# Mutating a nanobody against a PIN domain protein

The target is a PIN domain-containing protein from Methanobacteriaceae.

Target sequence: MIFIDSSFLISLLTENEKRNQHSVELSKNITEHRVINNLVLSETLNGIRRYNKRVDLNTIYELITQIFDIDYLGQEDYSEAVNRYNYYNGAINYSDCLILKNMEDRNINKILSYDTDFDKVKGIRRVY

Starting nanobody, numbered sequentially along the chain: EVQLVESGGGLVQAGGSLRLSCVASGISSLSLVMAWYRQPPGNERDWVATITVFIIRYADSVKGRFTVSRDNAKNTLYLQMNSLEPEDTATYYCWDVLRGIWGQGTLVTVSS

All the structures and outcomes described here are computed predictions, and none has been measured in an experiment.

## 1. L98I

In the nanobody's CDR3, L98 rests against target L13, and its backbone hydrogen-bonds to target N52. The first candidate replaces it with its isomer, isoleucine.

The mutation is expected to hurt, so the starting design remains the running best. The candidate cannot be placed reliably on the target, which leaves no contacts to explain the result.

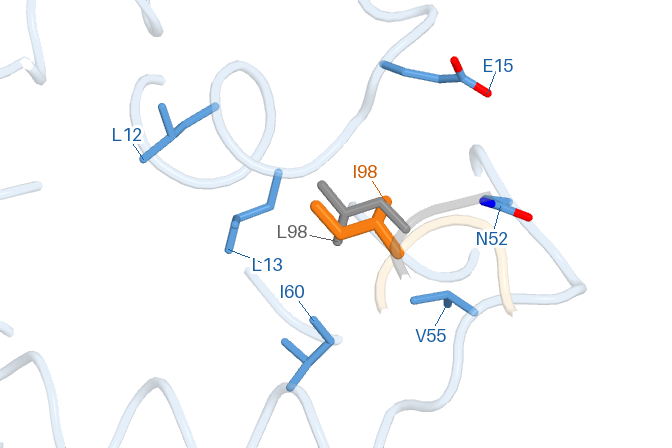
L98I near target L13, E15 and N52, with the old side chain in gray, the new one in orange and target residues in blue. The close-ups each come from a single predicted structure, whose polar contacts are dashed; the text goes by what most predictions agree on, which may be fewer bonds.

## 2. R99A

Next door in CDR3, R99 lies against target E15 and forms a salt bridge with it. Alanine removes the charge and most of the side chain.

This is expected to make little difference, and R99 stays. A99 only grazes target E15, N52 and R54. Target E15 loses a hydrogen bond to the backbone of binder L32 and sits near the like-charged binder D96, but gains a hydrogen bond from binder S31, which may partly compensate.

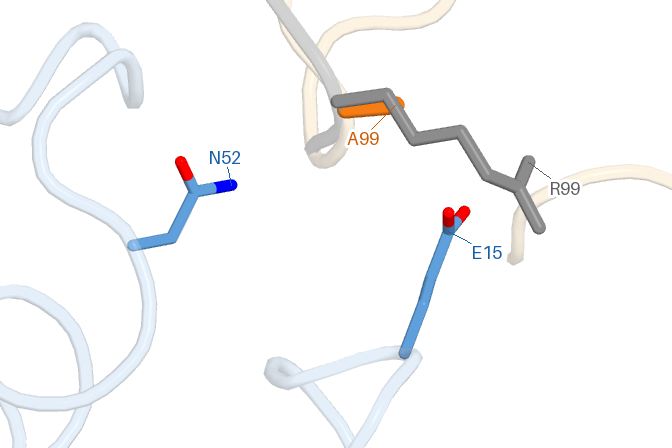
R99A beside target E15 and N52.

## 3. S31D

S31 in CDR1 also touches target E15. This candidate puts a negatively charged aspartate there.

Aspartate is expected to hurt and is dropped. No dependable model of the complex emerges. One possibility is that a charged group is harder to accommodate beside target E15 than a small, neutral serine.

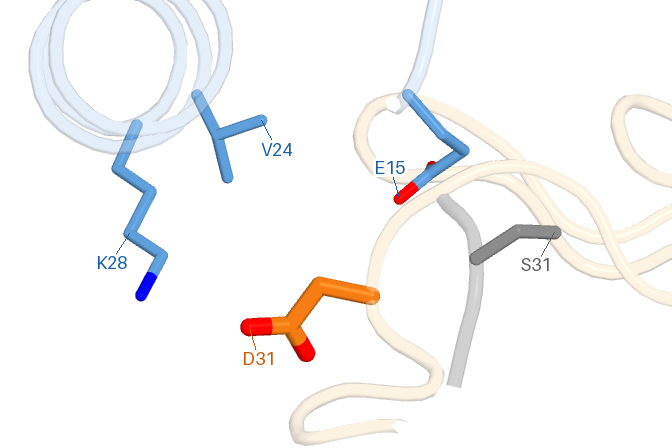
S31D laid onto the earlier design's pose, with target E15, V24 and K28.

## 4. R57L

In CDR2, R57 leans on the target's helical Q66 and hydrogen-bonds to it. Leucine is shorter and nonpolar.

The swap is expected to help, and this candidate becomes the running best. L57 still touches target Q66 without the hydrogen bond, and binder T52 now meets target I67. Binder S31 and L32 lose their links to target E15, as does binder V33 to target L63. A compact hydrophobic side chain probably suits this largely nonpolar helix face better than a long, charged one.

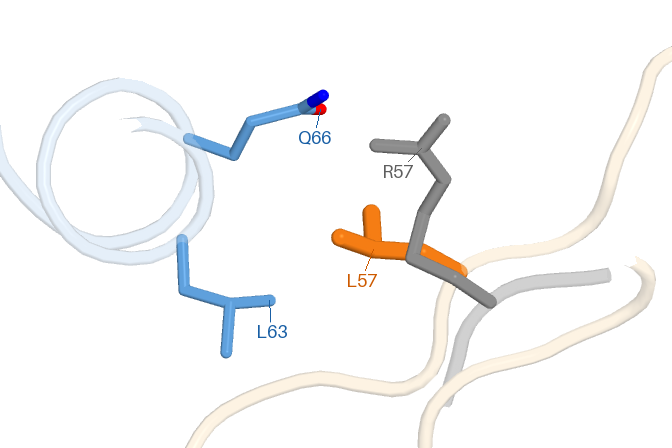
R57L next to target L63 and Q66.

## 5. L32I

L32 in CDR1 sits against two hydrophobic helix residues of the target, L12 and V24. Isoleucine keeps its size but moves the branch closer to the backbone.

This mutation is expected to help, and it joins R57L in the running best. I32 touches the same partners, while binder L98 gains contact with target E15. The benefit may come from a closer match of shapes, though the contacts alone do not establish that.

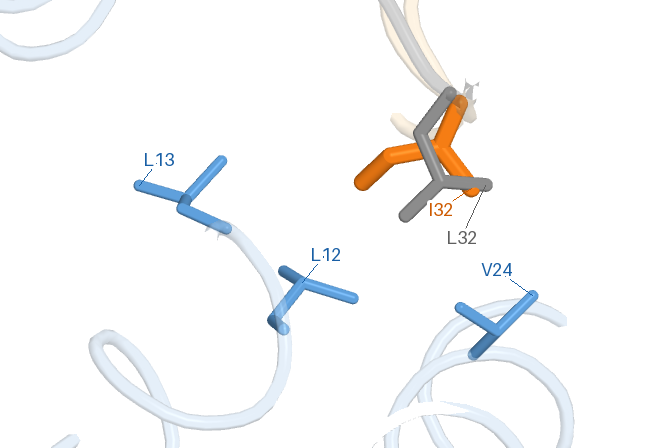
L32I among target L12, L13 and V24.

## 6. F54L

The ring of F54 in CDR2 is surrounded by target L12, S27, I30, R34 and I67. Leucine offers a smaller hydrophobic group.

It is expected to hurt badly, so F54 is retained. L54 keeps the other partners but no longer reaches target L12, and binder T52 parts from target I67. A short, forked side chain seems to fill this pocket poorly.

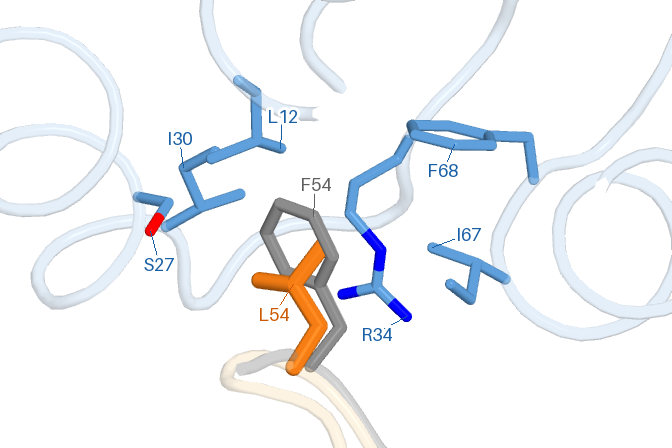
F54L with target L12, S27, I30, R34 and I67.

## 7. S31K

In the running best, binder S31 only brushes target E15. Lysine brings a positive charge toward that acidic loop residue.

The mutation is expected to hurt a great deal and is discarded. K31 lies against target E15 without forming a salt bridge, while binder L98 and R99 lose their packing on that glutamate. Lysine may be crowding CDR3 away. With both charges faring poorly, position 31 appears to prefer something small and neutral.

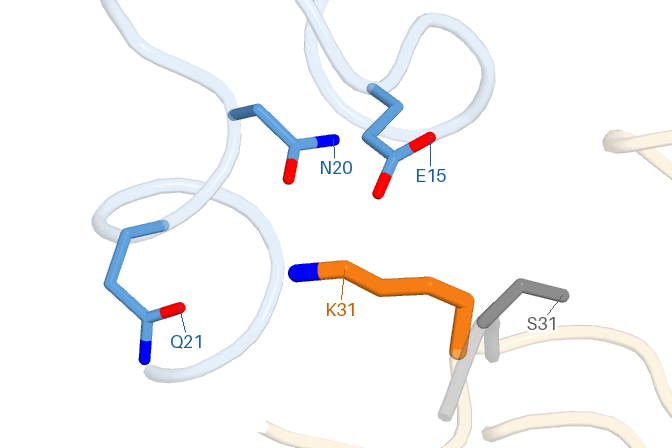
K31 replacing S31, shown with target E15, N20 and Q21.

## 8. T52S

T52 in CDR2 contacts target I67. Serine keeps its hydroxyl and gives up its methyl group.

The trim is expected to help and is carried forward. S52 now touches target L63, as do binder V33, I55 and L57. In exchange, binder F54 loses target L12 and binder W95 loses target T59. Removing the methyl plausibly lets the neighboring side chains settle around target L63.

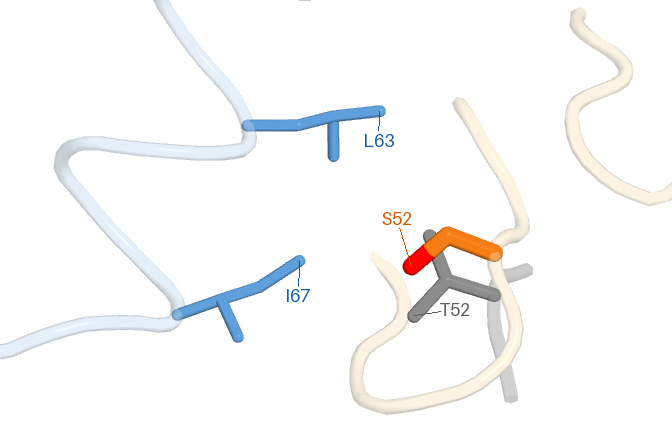
T52S alongside target L63 and I67.

## 9. S29F/L98W/R99Y

This candidate introduces three aromatic residues. S29 in CDR1 has no consistent partner. In CDR3, L98 touches target L13 and I60 and bonds through its backbone to target N52, while R99 makes the salt bridge to target E15.

Together the mutations are expected to hurt, and none is kept. W98 retains the backbone bond and spreads across target T14, E15, Y51, N52 and V55, but F29 and Y99 merely skim target Q21 and R54, respectively. Binder I32 trades its contact with target L12 for a backbone hydrogen bond to target E15. The lost helix packing and salt bridge may outweigh the gains, though no single mutation can be blamed.

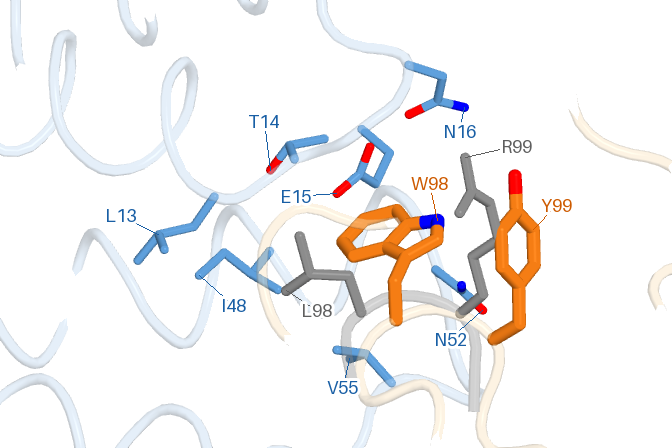
L98W/R99Y near target L13, T14, E15, N52 and V55.

## 10. V33S

V33 in CDR1 nestles against target I60 and L63. Serine is smaller and polar.

This change is expected to hurt severely, leaving the running best as it is. S33 hardly reaches target L63, and binder T50, I55 and L57 all lose hold of it. New contacts appear elsewhere, including binder V53 with target L12 and binder F54 with target F68. The likely cost is the breakup of the hydrophobic cluster around target L63.

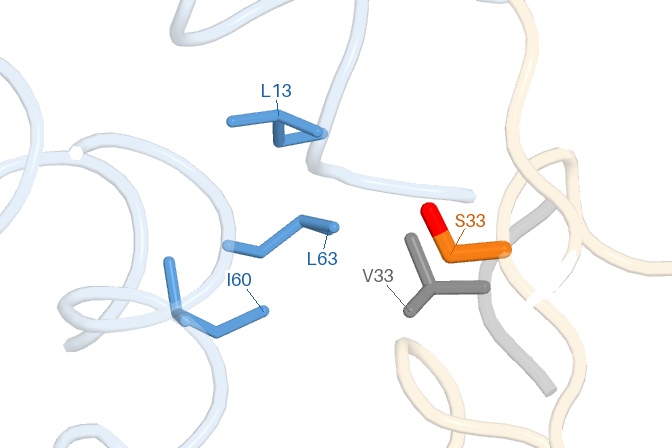
V33S with target L13, I60 and L63.

## 11. L30I/L98I/I101A

L30 in CDR1 makes only glancing contact with target E15, and I101 in CDR3 has no stable partner. Binder L98 touches target L13 and I60 and has its backbone bond to target N52.

The combination is expected to help, and all three mutations enter the running best. I98 keeps the backbone bond and now rests on target E15, while neither I30 nor A101 steadily touches the target. These contacts do not explain the gain, and the credit cannot be divided. L98I alone is unfavorable in the starting design, so either its effect depends on context or its companions outweigh it.

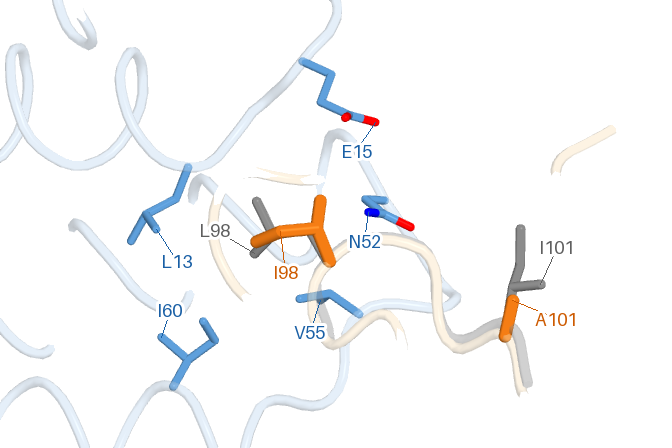
L98I/I101A with target L13, E15, N52 and I60.

## 12. F54K

Binder F54 now lies against target S27, I30, R34 and I67. Lysine replaces the ring with a flexible chain and a positive tip.

Lysine is expected to hurt here and is not adopted. K54 touches target I67 and hydrogen-bonds to the backbone of target S27 and I30, but its charge ends up close to target R34. Repulsion and reduced packing probably cost more than the new bonds return.

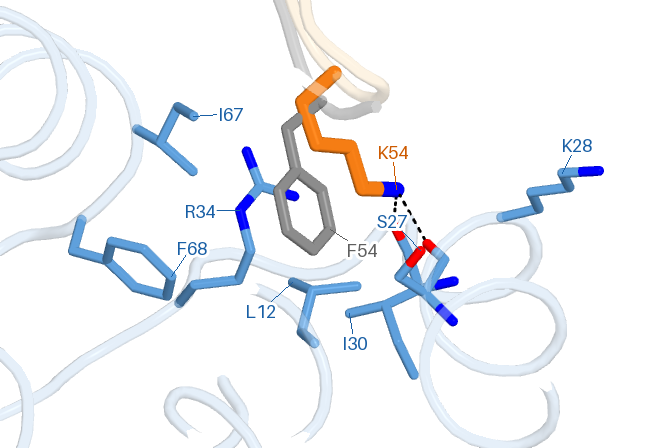
F54K amid target S27, I30, R34 and I67.

## 13. V97D

V97 in CDR3 presses on target T59 and I60, and its backbone hydrogen-bonds to that of target D56. Aspartate is similar in size but charged.

The substitution is expected to hurt greatly, so valine stays. The candidate's placement is too uncertain to read contacts from. Burying a carboxylate against the helix, near the acidic target D56, would plausibly be costly.

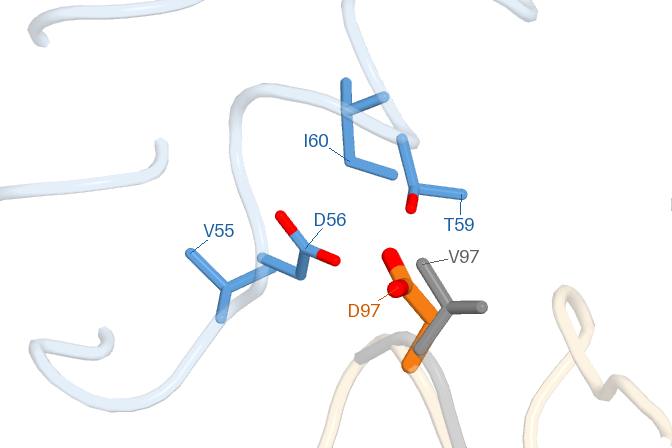
V97D beside target V55, D56, T59 and I60.

## 14. L57F

Binder L57 contacts target L63 and Q66. Phenylalanine keeps the position hydrophobic and adds bulk.

The ring is expected to hurt, and the running best keeps leucine. F57 reaches the same partners, but binder T50 loses its contact with target L63. The larger side chain may disturb the packing around that residue.

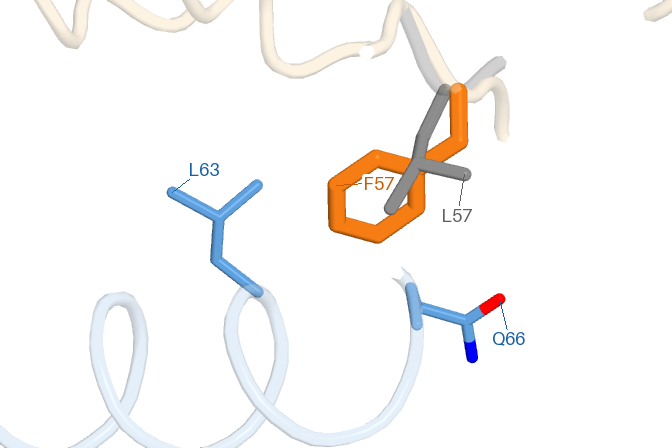
L57F against target L63 and Q66.

## 15. F54Y/L57F/G100R

Binder F54 occupies the pocket formed by target S27, I30, R34 and I67, and binder L57 touches target L63 and Q66. In CDR3, the backbone of G100 hydrogen-bonds to target R54. This candidate enlarges all three residues.

The set is expected to hurt substantially and is left behind. No trustworthy binding arrangement is predicted. L57F is already unfavorable alone. Tyrosine's hydroxyl might also crowd the pocket, and arginine might repel target R54, but neither effect is isolated.

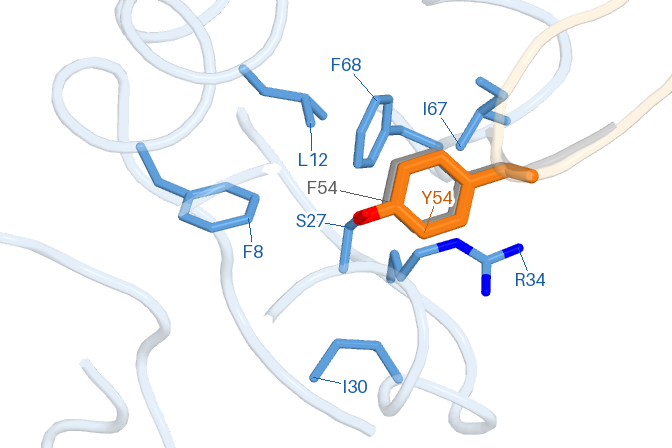
F54Y with target S27, I30, R34 and I67.

## 16. I55F

I55 in CDR2 spans target L63, Q66 and I67 along one helix. Phenylalanine substitutes a broad, flat ring.

This is expected to hurt considerably, and I55 remains. F55 still meets target Q66 and I67 but loses target L63. The ring probably cannot follow the helix surface as closely as isoleucine does.

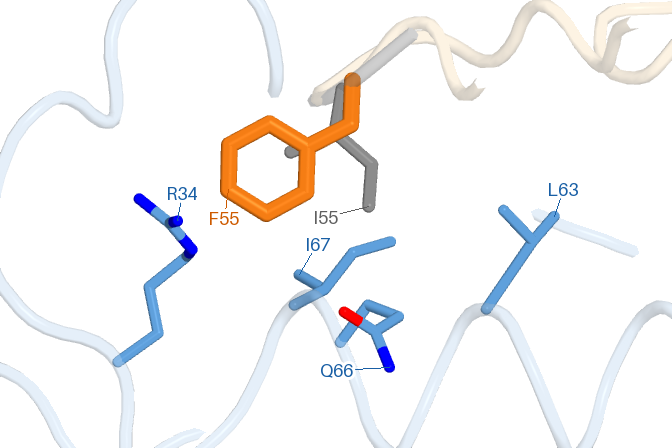
I55F near target R34, L63, Q66 and I67.

## 17. F54M

Binder F54, in contact with target S27, I30, R34 and I67, here becomes methionine, which is long, unbranched and nonpolar.

The mutation is expected to be roughly neutral, so the running best is unchanged. M54 keeps only target S27 and I67, and binder S52 loses target L63. Binder I98 shifts its packing from target E15 to N52, and its backbone bond from target N52 to V55. The pocket apparently does not require a ring, and methionine may adapt to it better than leucine while avoiding lysine's charge.

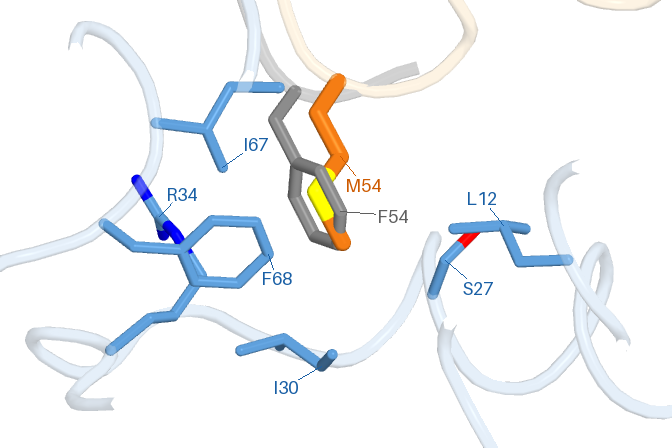
F54M among target S27, I30, R34 and I67.

## 18. L57D

Binder L57 rests on target L63 and Q66. Aspartate has a similar branched outline but carries a negative charge.

The exchange is expected to hurt and is not kept. D57 scarcely reaches target Q66, and both it and binder S52 are out of contact with target L63. Binder I98 touches target N52 but loses its backbone bond there. The likely problem is the loss of nonpolar surface against the helix.

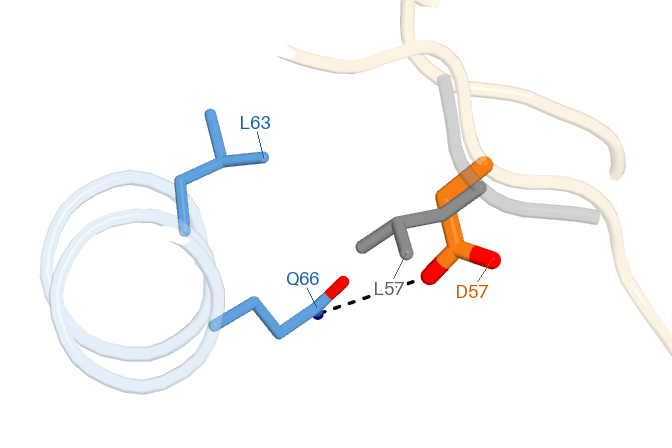
L57D beside target L63 and Q66.

## The resulting design

The overall best is candidate 11, which carries L30I/L32I/T52S/R57L/L98I/I101A. It is predicted to be far better than the starting nanobody, and its interface is modelled with confidence.

Final sequence: EVQLVESGGGLVQAGGSLRLSCVASGISSISIVMAWYRQPPGNERDWVATISVFIILYADSVKGRFTVSRDNAKNTLYLQMNSLEPEDTATYYCWDVIRGAWGQGTLVTVSS

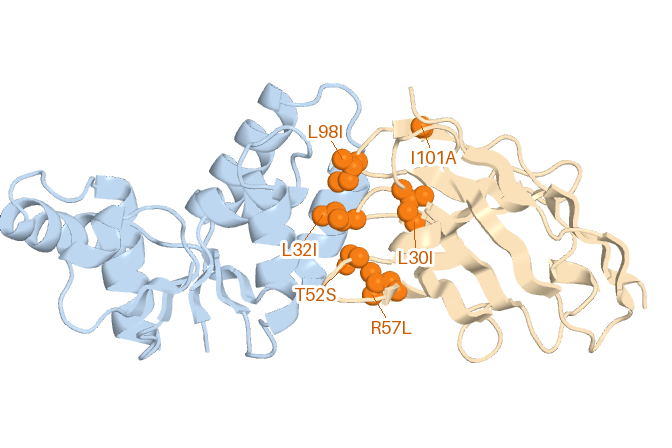
The whole final complex, with the target in pale blue, the binder in pale orange and side chains that differ from the start as orange spheres.

## What this target wants from a binder

The predictions favor a close, mostly hydrophobic fit on the target helix bearing L63, Q66 and I67. Binder V33, T50, S52, I55 and L57 gather around target L63. Compact aliphatic side chains are preferred at 33, 55 and 57, and serine over threonine at 52.

Nearby, the models favor isoleucine at binder position 32 against target L12 and V24, and phenylalanine or methionine at 54 between target S27 and I67. In CDR3, they favor nonpolar V97 on target T59 and I60, with binder W95 and the loop's backbone supplying hydrogen bonds to the target loop around N52, R54 and D56. The salt bridge from binder R99 to target E15 persists but appears dispensable, at least in the starting design.

On the binder, the predictions argue against charge at 31, 54, 57 and 97, serine at 33, leucine at 54, and phenylalanine at 55 or 57. Overall, they favor small adjustments of shape over added bulk or charge.